# Reading a minibinder's interface with a GIY-YIG protein

The target is a GIY-YIG domain-containing protein, or possibly one domain of it: MNSKDLKIYGFKVWTPLDEQMIRSLPPEHGVYVMRLNRVFGRLKGESDILYVGSTDDLRQRIVNNYWRGRGGRTTKRIHNYLFKRNYLSQVEVSWVVCQSPKNLEAKILERYENEHHELPPWNRQK

The starting design is a 65-residue minibinder with two helices: QRFRRFSAEDLEFYEMEFEWALEELREKRRAGGEGDDKEEEKVEEEVRQLRRRFRELLAIFRANQ

In silico complex, binder last:
């Protein structure tokens, strides 16, 4: 499962995580995806998807938690991957506004796990 | 057929997963204390599964050298 397979859910625009992108985020319910700028190996096949998450507030989650590092353990860990392990320049983000973000997140992760026999590498809690 | 070739980057992602699982187990033990045996067993099973996956990846990596 690659980022191109997510177009059917509305993930059509992929942007670097930067100041321009974070200013455009709405304070809405939604799902967001982080992808690497290249494919990497999974136990079965390969993918470019690093993380799939859901939130009641896309702006707060991405700006405060991932960009500023002010979130809980999961989001602080991903913040550290981006800024301390130099993944920031290699990662792009896409997001969609939706009313049932946990349901969409669960659907995407179920399809990913069915194909690869594991979750995306930065998704540990699911 | 040959095993899939793994790069050092592929292995790094699995090391991140393993480190995360260990930290979660440590934090659950600190916060939960005694008496939540089913939650501890679930976390321990997850760590065992990740260790098994990591050993499999190391074996594949060594076979491709």
């Amino acid at each position: 499962m690659n980022s191109k397979d997510l177009k059917i859910y509305g993930f059509k625009v992929w942007t670097p995580l930067d100041e321009q992108m974070i200013r455009s985020l709405p304070p809405e319910h939604g799902v967001y995806v982080m992808r690497l700028n290249r494919v990497f190996g999974r136990l079965k096949g390969e993918s470019d998807i690093l993380y799939v998450g859901s939130t009641d507030d896309l702006r707060q989650r991405i700006v405060n938690n991932y960009w500023r590092g002010r979130g809980g353990r999961t989001t602080k860990r991903i913040h550290n991957y981006l800024f301390k392990r130099n993944y920031l320049s290699q990662v792009e983000v896409s997001w969609v506004v939706c009313q049932s973000p946990k349901n969409l997140e669960a659907k995407i992760l179920e399809r990913y796990e069915n194909e690869h026999h594991e979750l995306p590498p930065w998704n540990r809690q699911k | 057929q040959r095993f899939r070739r793994f790069s050092a980057e592929d292995l790094e992602f699995y090391e991140m997963e393993f480190e995360w699982a260990l930290e979660e187990l440590r934090e659950k033990r600190r916060a939960g204390g005694e008496g939540d045996d089913k939650e501890e067993e679930k976390v321990e099973e997850e760590v065992r599964q990740l260790r098994r996956r990591f050993r499999e990846l190391l074996a594949i990596f060594r076979a491709n050298q």

Its first helix lies across the target, with binder Phe13 among nonpolar side chains, Trp20 against target Thr74 and Arg77, and several glutamates paired with target arginines. All structures and outcomes here are predictions, not measurements. Each variant is compared with the parent, the best design so far. Substitutions always refer to the binder.

## Glu9Tyr and Glu19Asp

These glutamates form salt bridges with target Arg38 and Arg85, respectively. What happens with an aromatic ring at 9 and a shorter acid at 19?

Result: Computed binding goes down. No reliable pose emerges, though both bridges may have suffered.

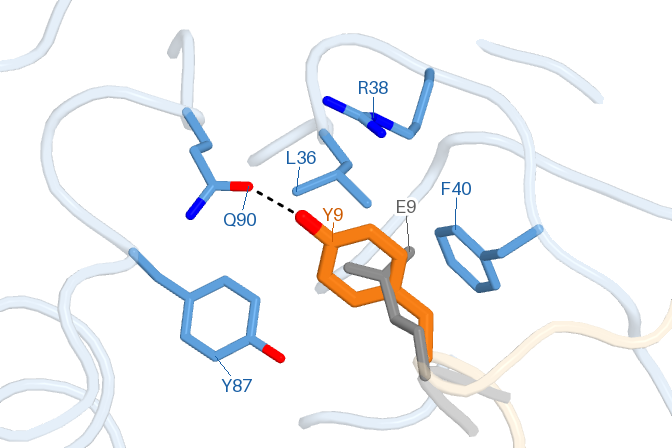
Glu9Tyr near target Arg38 and Tyr87, with the old side chain gray, the new one orange and target residues blue. Each close-up shows one of several predicted models, with close polar atoms joined by dashes; the text counts only contacts that most of the models share.

## Glu17Lys and Glu45Arg

Glu17 pairs with target Arg42 and touches Pro121, but sits near the like-charged Glu118. Glu45 has no lasting contact. How do two charge reversals fare?

Result: Computed binding goes up, making this the parent. Lys17 hydrogen-bonds to target Gln125 and the backbone of Leu119, Pro120 and Asn123, while Arg45 stays unengaged. Lysine probably suits the loop's carbonyls and relieves the repulsion, though it is not tested alone.

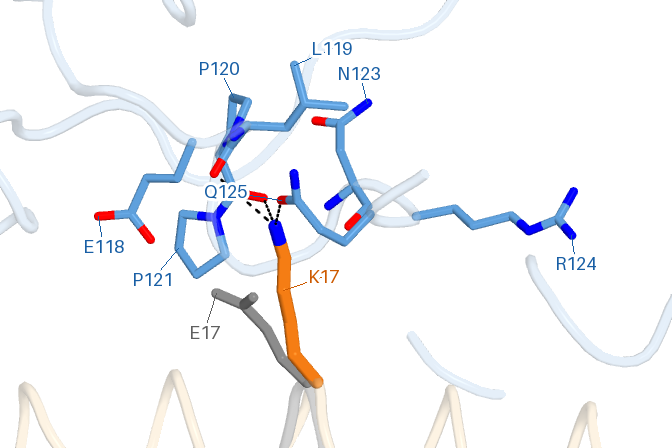
Glu17Lys beside target Glu118 through Gln125.

## Asp10Trp, Phe13Ile and Tyr14Trp

Asp10 hydrogen-bonds to the backbone of target Gly41, and Tyr14 to Glu118 and the Leu43 backbone. Phe13 nestles among target Leu36, Phe40, Leu50, Tyr87 and Pro121. Can greasier replacements serve?

Result: Computed binding falls, with no dependable pose. Lost hydrogen bonds or crowding could be responsible.

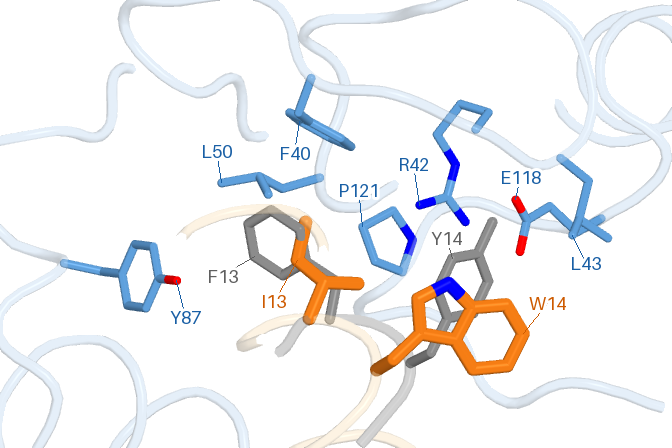
Phe13Ile and Tyr14Trp near target Phe40, Leu43 and Glu118.

## Glu9Tyr and Glu27Ala

In the parent, Glu9 bridges to target Arg38 and Glu27 to Arg73. What if both charges go?

Result: Computed binding goes down. Tyr9 rests against target Leu36, Arg38 and Tyr87 and hydrogen-bonds to Gln90, but Ala27 hardly reaches Arg73, and binder Tyr14 loses its backbone bond. The new packing apparently cannot cover the losses.

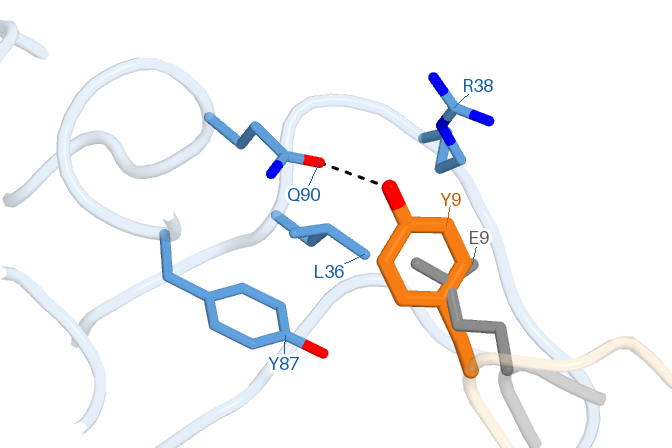
Glu9Tyr with target Leu36, Arg38, Tyr87 and Gln90.

## Glu9Ala and Glu24Leu

Glu9 pairs with target Arg38, and Glu24 with Arg124. How do nonpolar side chains compare?

Result: Computed binding holds about level, and the parent stays. Ala9 only grazes Arg38, while Leu24 lies against target Arg73 and Arg124. Binder Glu46 picks up a bridge to Arg124, perhaps compensating.

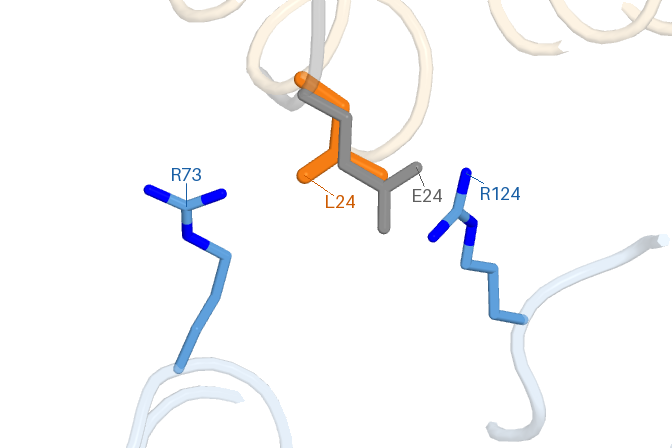
Glu24Leu with target Arg73 and Arg124.

## Arg4Asp, Lys17Arg and Leu50Ala

Arg4 touches target Gly41 and pairs with the target's Glu46. Lys17 bonds to the loop backbone, and the binder's Leu50 makes no regular contact. Can arginine stand in for lysine amid these changes?

Result: Computed binding drops. Asp4 disengages. Arg17 bridges to target Glu118 but lacks lysine's backbone bonds and approaches the positive Arg42, plausibly a poor trade.

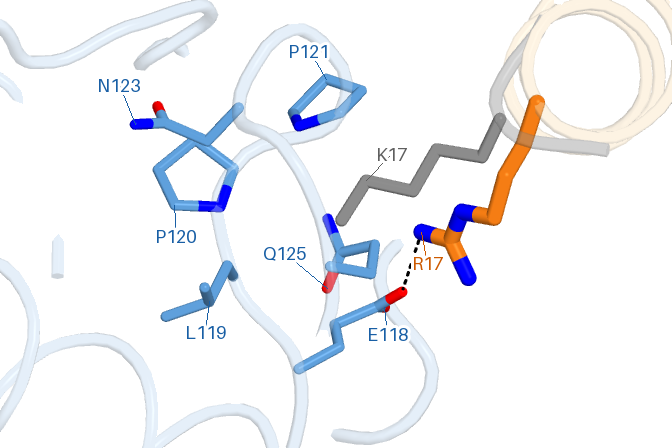
Lys17Arg near target Glu118, Pro120 and Gln125.

## Phe13Leu, Lys17Arg and Phe61Tyr

Phe13 occupies the nonpolar patch, Lys17 holds the loop, and Phe61 has no steady partner. What follows from changing all three?

Result: Computed binding goes down. Without a trustworthy pose, the cause remains open.

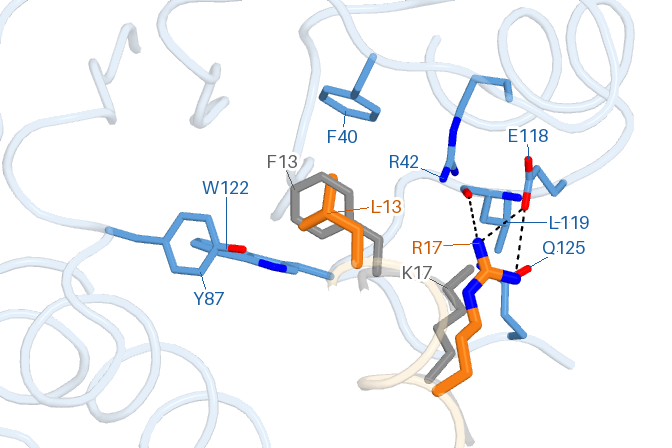
Phe13Leu and Lys17Arg near target Phe40 and Glu118.

## Glu19Arg and Phe61Tyr

Glu19 only brushes target Arg85 in this parent, and Phe61 is unengaged. Do such peripheral positions matter?

Result: Computed binding goes up sharply, and this becomes the parent. Neither new residue holds the target, so their contacts do not explain the gain. Elsewhere, the binder's Met16 backbone bonds to target Tyr81 and binder Glu46 bridges to Arg124, while Glu12 and Lys17 shed some contacts.

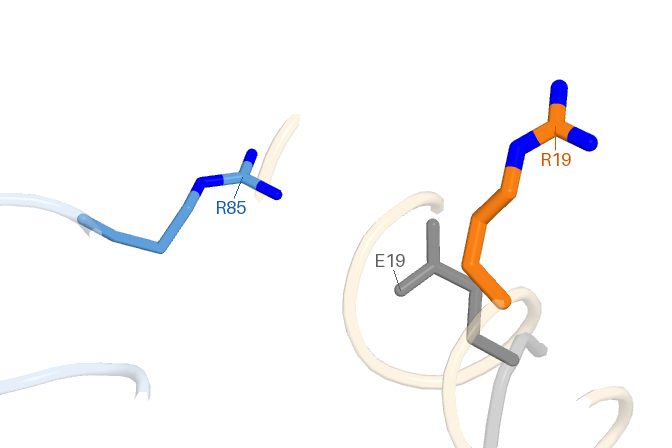
Glu19Arg near target Arg85.

## Phe13Met and Glu46Gln

Phe13 contacts target Phe40, Leu50, Tyr87 and Pro121, and binder Glu46 pairs with Arg124. Will a flexible chain and a neutral amide do?

Result: Computed binding plunges, leaving no credible pose. Glutamine cannot form the salt bridge, but methionine may share the blame.

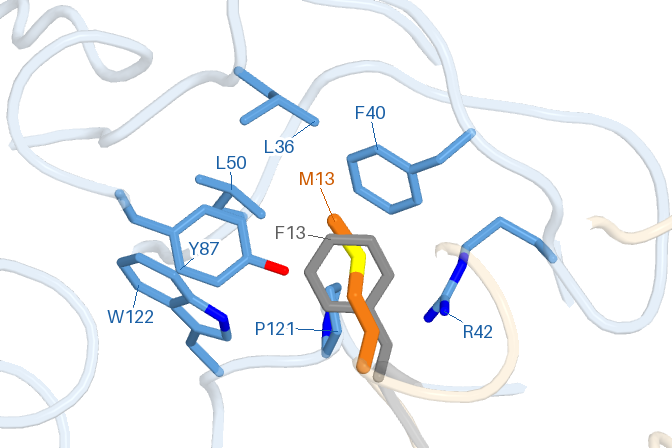
Phe13Met among target Phe40, Leu50, Tyr87 and Pro121.

## Phe3Arg and Glu46Asn

Phe3 has no lasting target contact, while Glu46 bridges to target Arg124. What do arginine and a short amide bring?

Result: Computed binding goes far down. Arg3 finds no partner, and Asn46 merely skims target Gln125 and Lys126. The missing bridge is a likely cause, although binder Met16 and Glu24 also lose contacts.

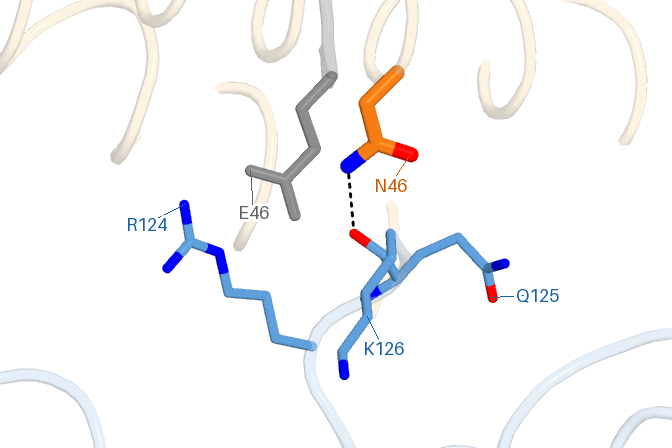
Glu46Asn near target Arg124, Gln125 and Lys126.

## Glu9Met and Phe13Asn

Glu9 pairs with target Arg38, and Phe13 covers the patch around Phe40. What if the polar position turns nonpolar, and vice versa?

Result: Computed binding falls steeply, and the pose is uncertain. Asparagine is probably ill-suited to these oily surroundings.

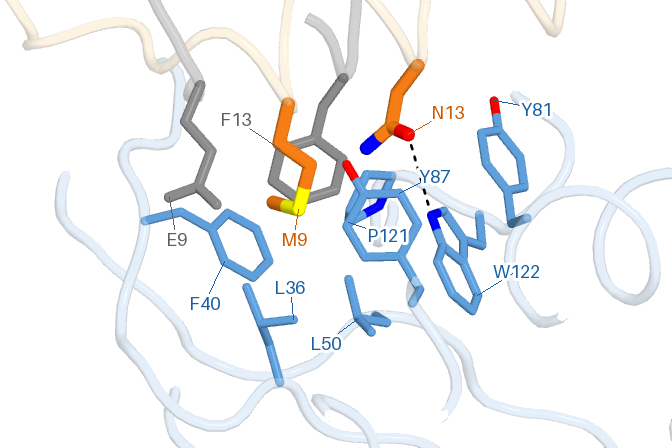
Phe13Asn and Glu9Met near target Leu36, Phe40 and Tyr87.

## Arg4Asp and Met16Ser

Arg4 now just grazes target Arg42 and Gly45. Met16 lies against target Tyr81, Arg85 and Tyr87. How do smaller side chains fare?

Result: Computed binding goes down heavily. Asp4 has no partner, and Ser16 touches and hydrogen-bonds only to Tyr81. Serine seems too small to cover this surface.

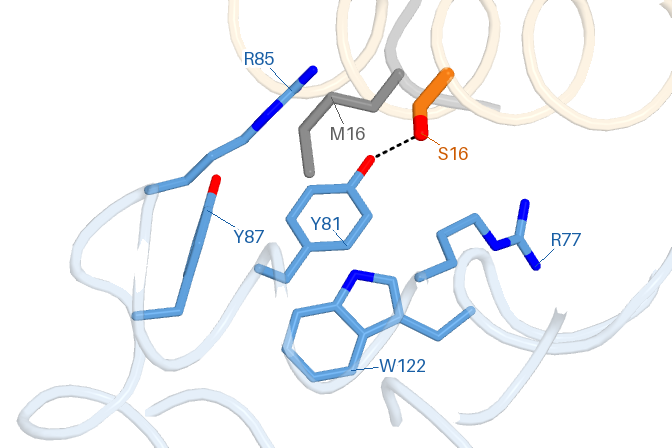
Met16Ser with target Tyr81, Arg85 and Tyr87.

## Phe6Tyr and Lys17Arg

Phe6 leans on target Arg42 and Leu43, while Lys17 bonds to the Pro120 and Asn123 backbone. Are these conservative swaps interchangeable with the originals?

Result: Computed binding drops a long way. Tyr6 nearly loses touch. Arg17 keeps the Asn123 bond but sits against target Arg77 and Arg124, where like charges presumably repel.

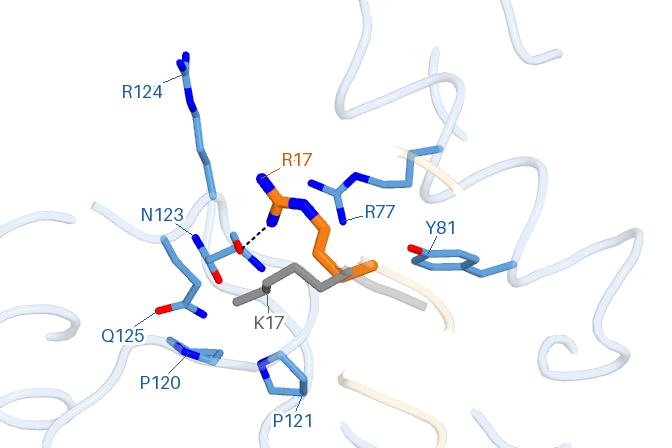
Lys17Arg near target Arg77, Asn123 and Arg124.

## Phe13Leu, Arg30Ala and Glu39Lys

Phe13 sits in the patch around target Phe40; Arg30 and Glu39 have no regular contacts. How does leucine do in this company?

Result: Computed binding goes up, giving a new parent. Leu13 retains only target Phe40 and Pro121, but binder Trp20 gains Thr74, Tyr81 and Trp122. The helix may settle differently, though the unengaged Ala30 and Lys39 could also contribute. Leucine's earlier loss evidently depended on context.

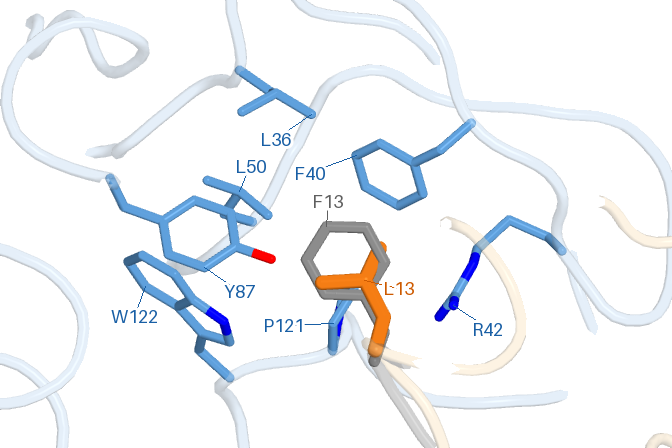
Phe13Leu near target Phe40 and Pro121.

## Phe3Arg, Arg19Glu and Glu46Asn

Phe3 and Arg19 lack steady partners. Glu46 now bridges to target Arg124 and bonds to the Gln125 backbone. What happens when the acid moves from 46 to 19 and arginine enters at 3?

Result: Computed binding sinks sharply, with no convincing pose. Losing Glu46's hold is one plausible reason.

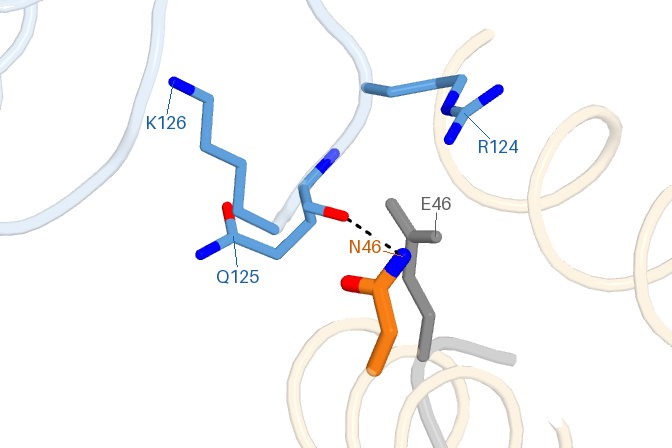
Glu46Asn beside target Arg124, Gln125 and Lys126.

## Phe3Arg and Glu46Asn with Arg19 kept

Again Phe3 is unengaged and Glu46 grips target Arg124 and Gln125. Does keeping Arg19 change the answer?

Result: Computed binding again goes far down, without a reliable pose. This pair suffices for the loss, although its two effects are never separated.

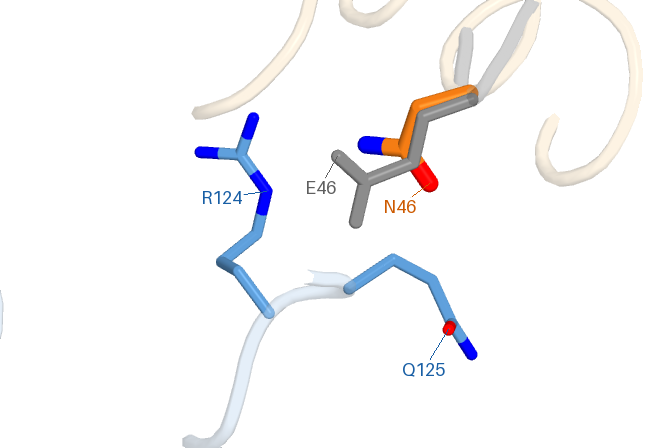
Glu46Asn, laid onto the parent's pose, near target Arg124 and Gln125.

## What the predictions favor

The best design carries Phe13Leu, Glu17Lys, Glu19Arg, Arg30Ala, Glu39Lys, Glu45Arg and Phe61Tyr: QRFRRFSAEDLELYEMKFRWALEELREKRAAGGEGDDKKEEKVEREVRQLRRRFRELLAIYRANQ

Its computed binding is far above the starting design's, and its interface is confidently predicted.

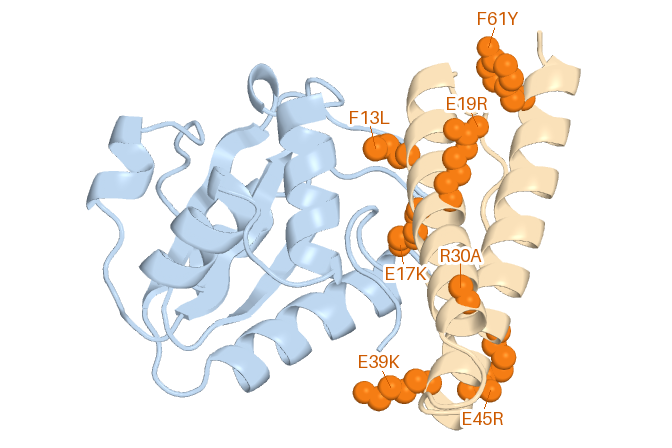
The final complex, with the target pale blue, the binder pale orange and changed side chains as orange spheres.

The predictions favor a nonpolar center: leucine or phenylalanine at binder position 13 against target Phe40 and Pro121, Met16 against Tyr81 and Tyr87, and Trp20 against Thr74, Arg77, Tyr81 and Trp122. Binder Asp10, Tyr14 and Lys17 supply hydrogen bonds to the backbone of the target's loops.

Around this center, acids meet the target's arginines: binder Glu9 with Arg38, Glu12 with Arg85, Glu23 with Arg77, Glu27 with Arg73, and Glu24 and Glu46 with Arg124. The bridges from 9 and 24 appear negotiable, while every variant removing Glu46 fares far worse.

The models argue against amides at 46, arginine at 17, and small polar residues at 13 or 16, with the caution that each is tested only alongside other substitutions.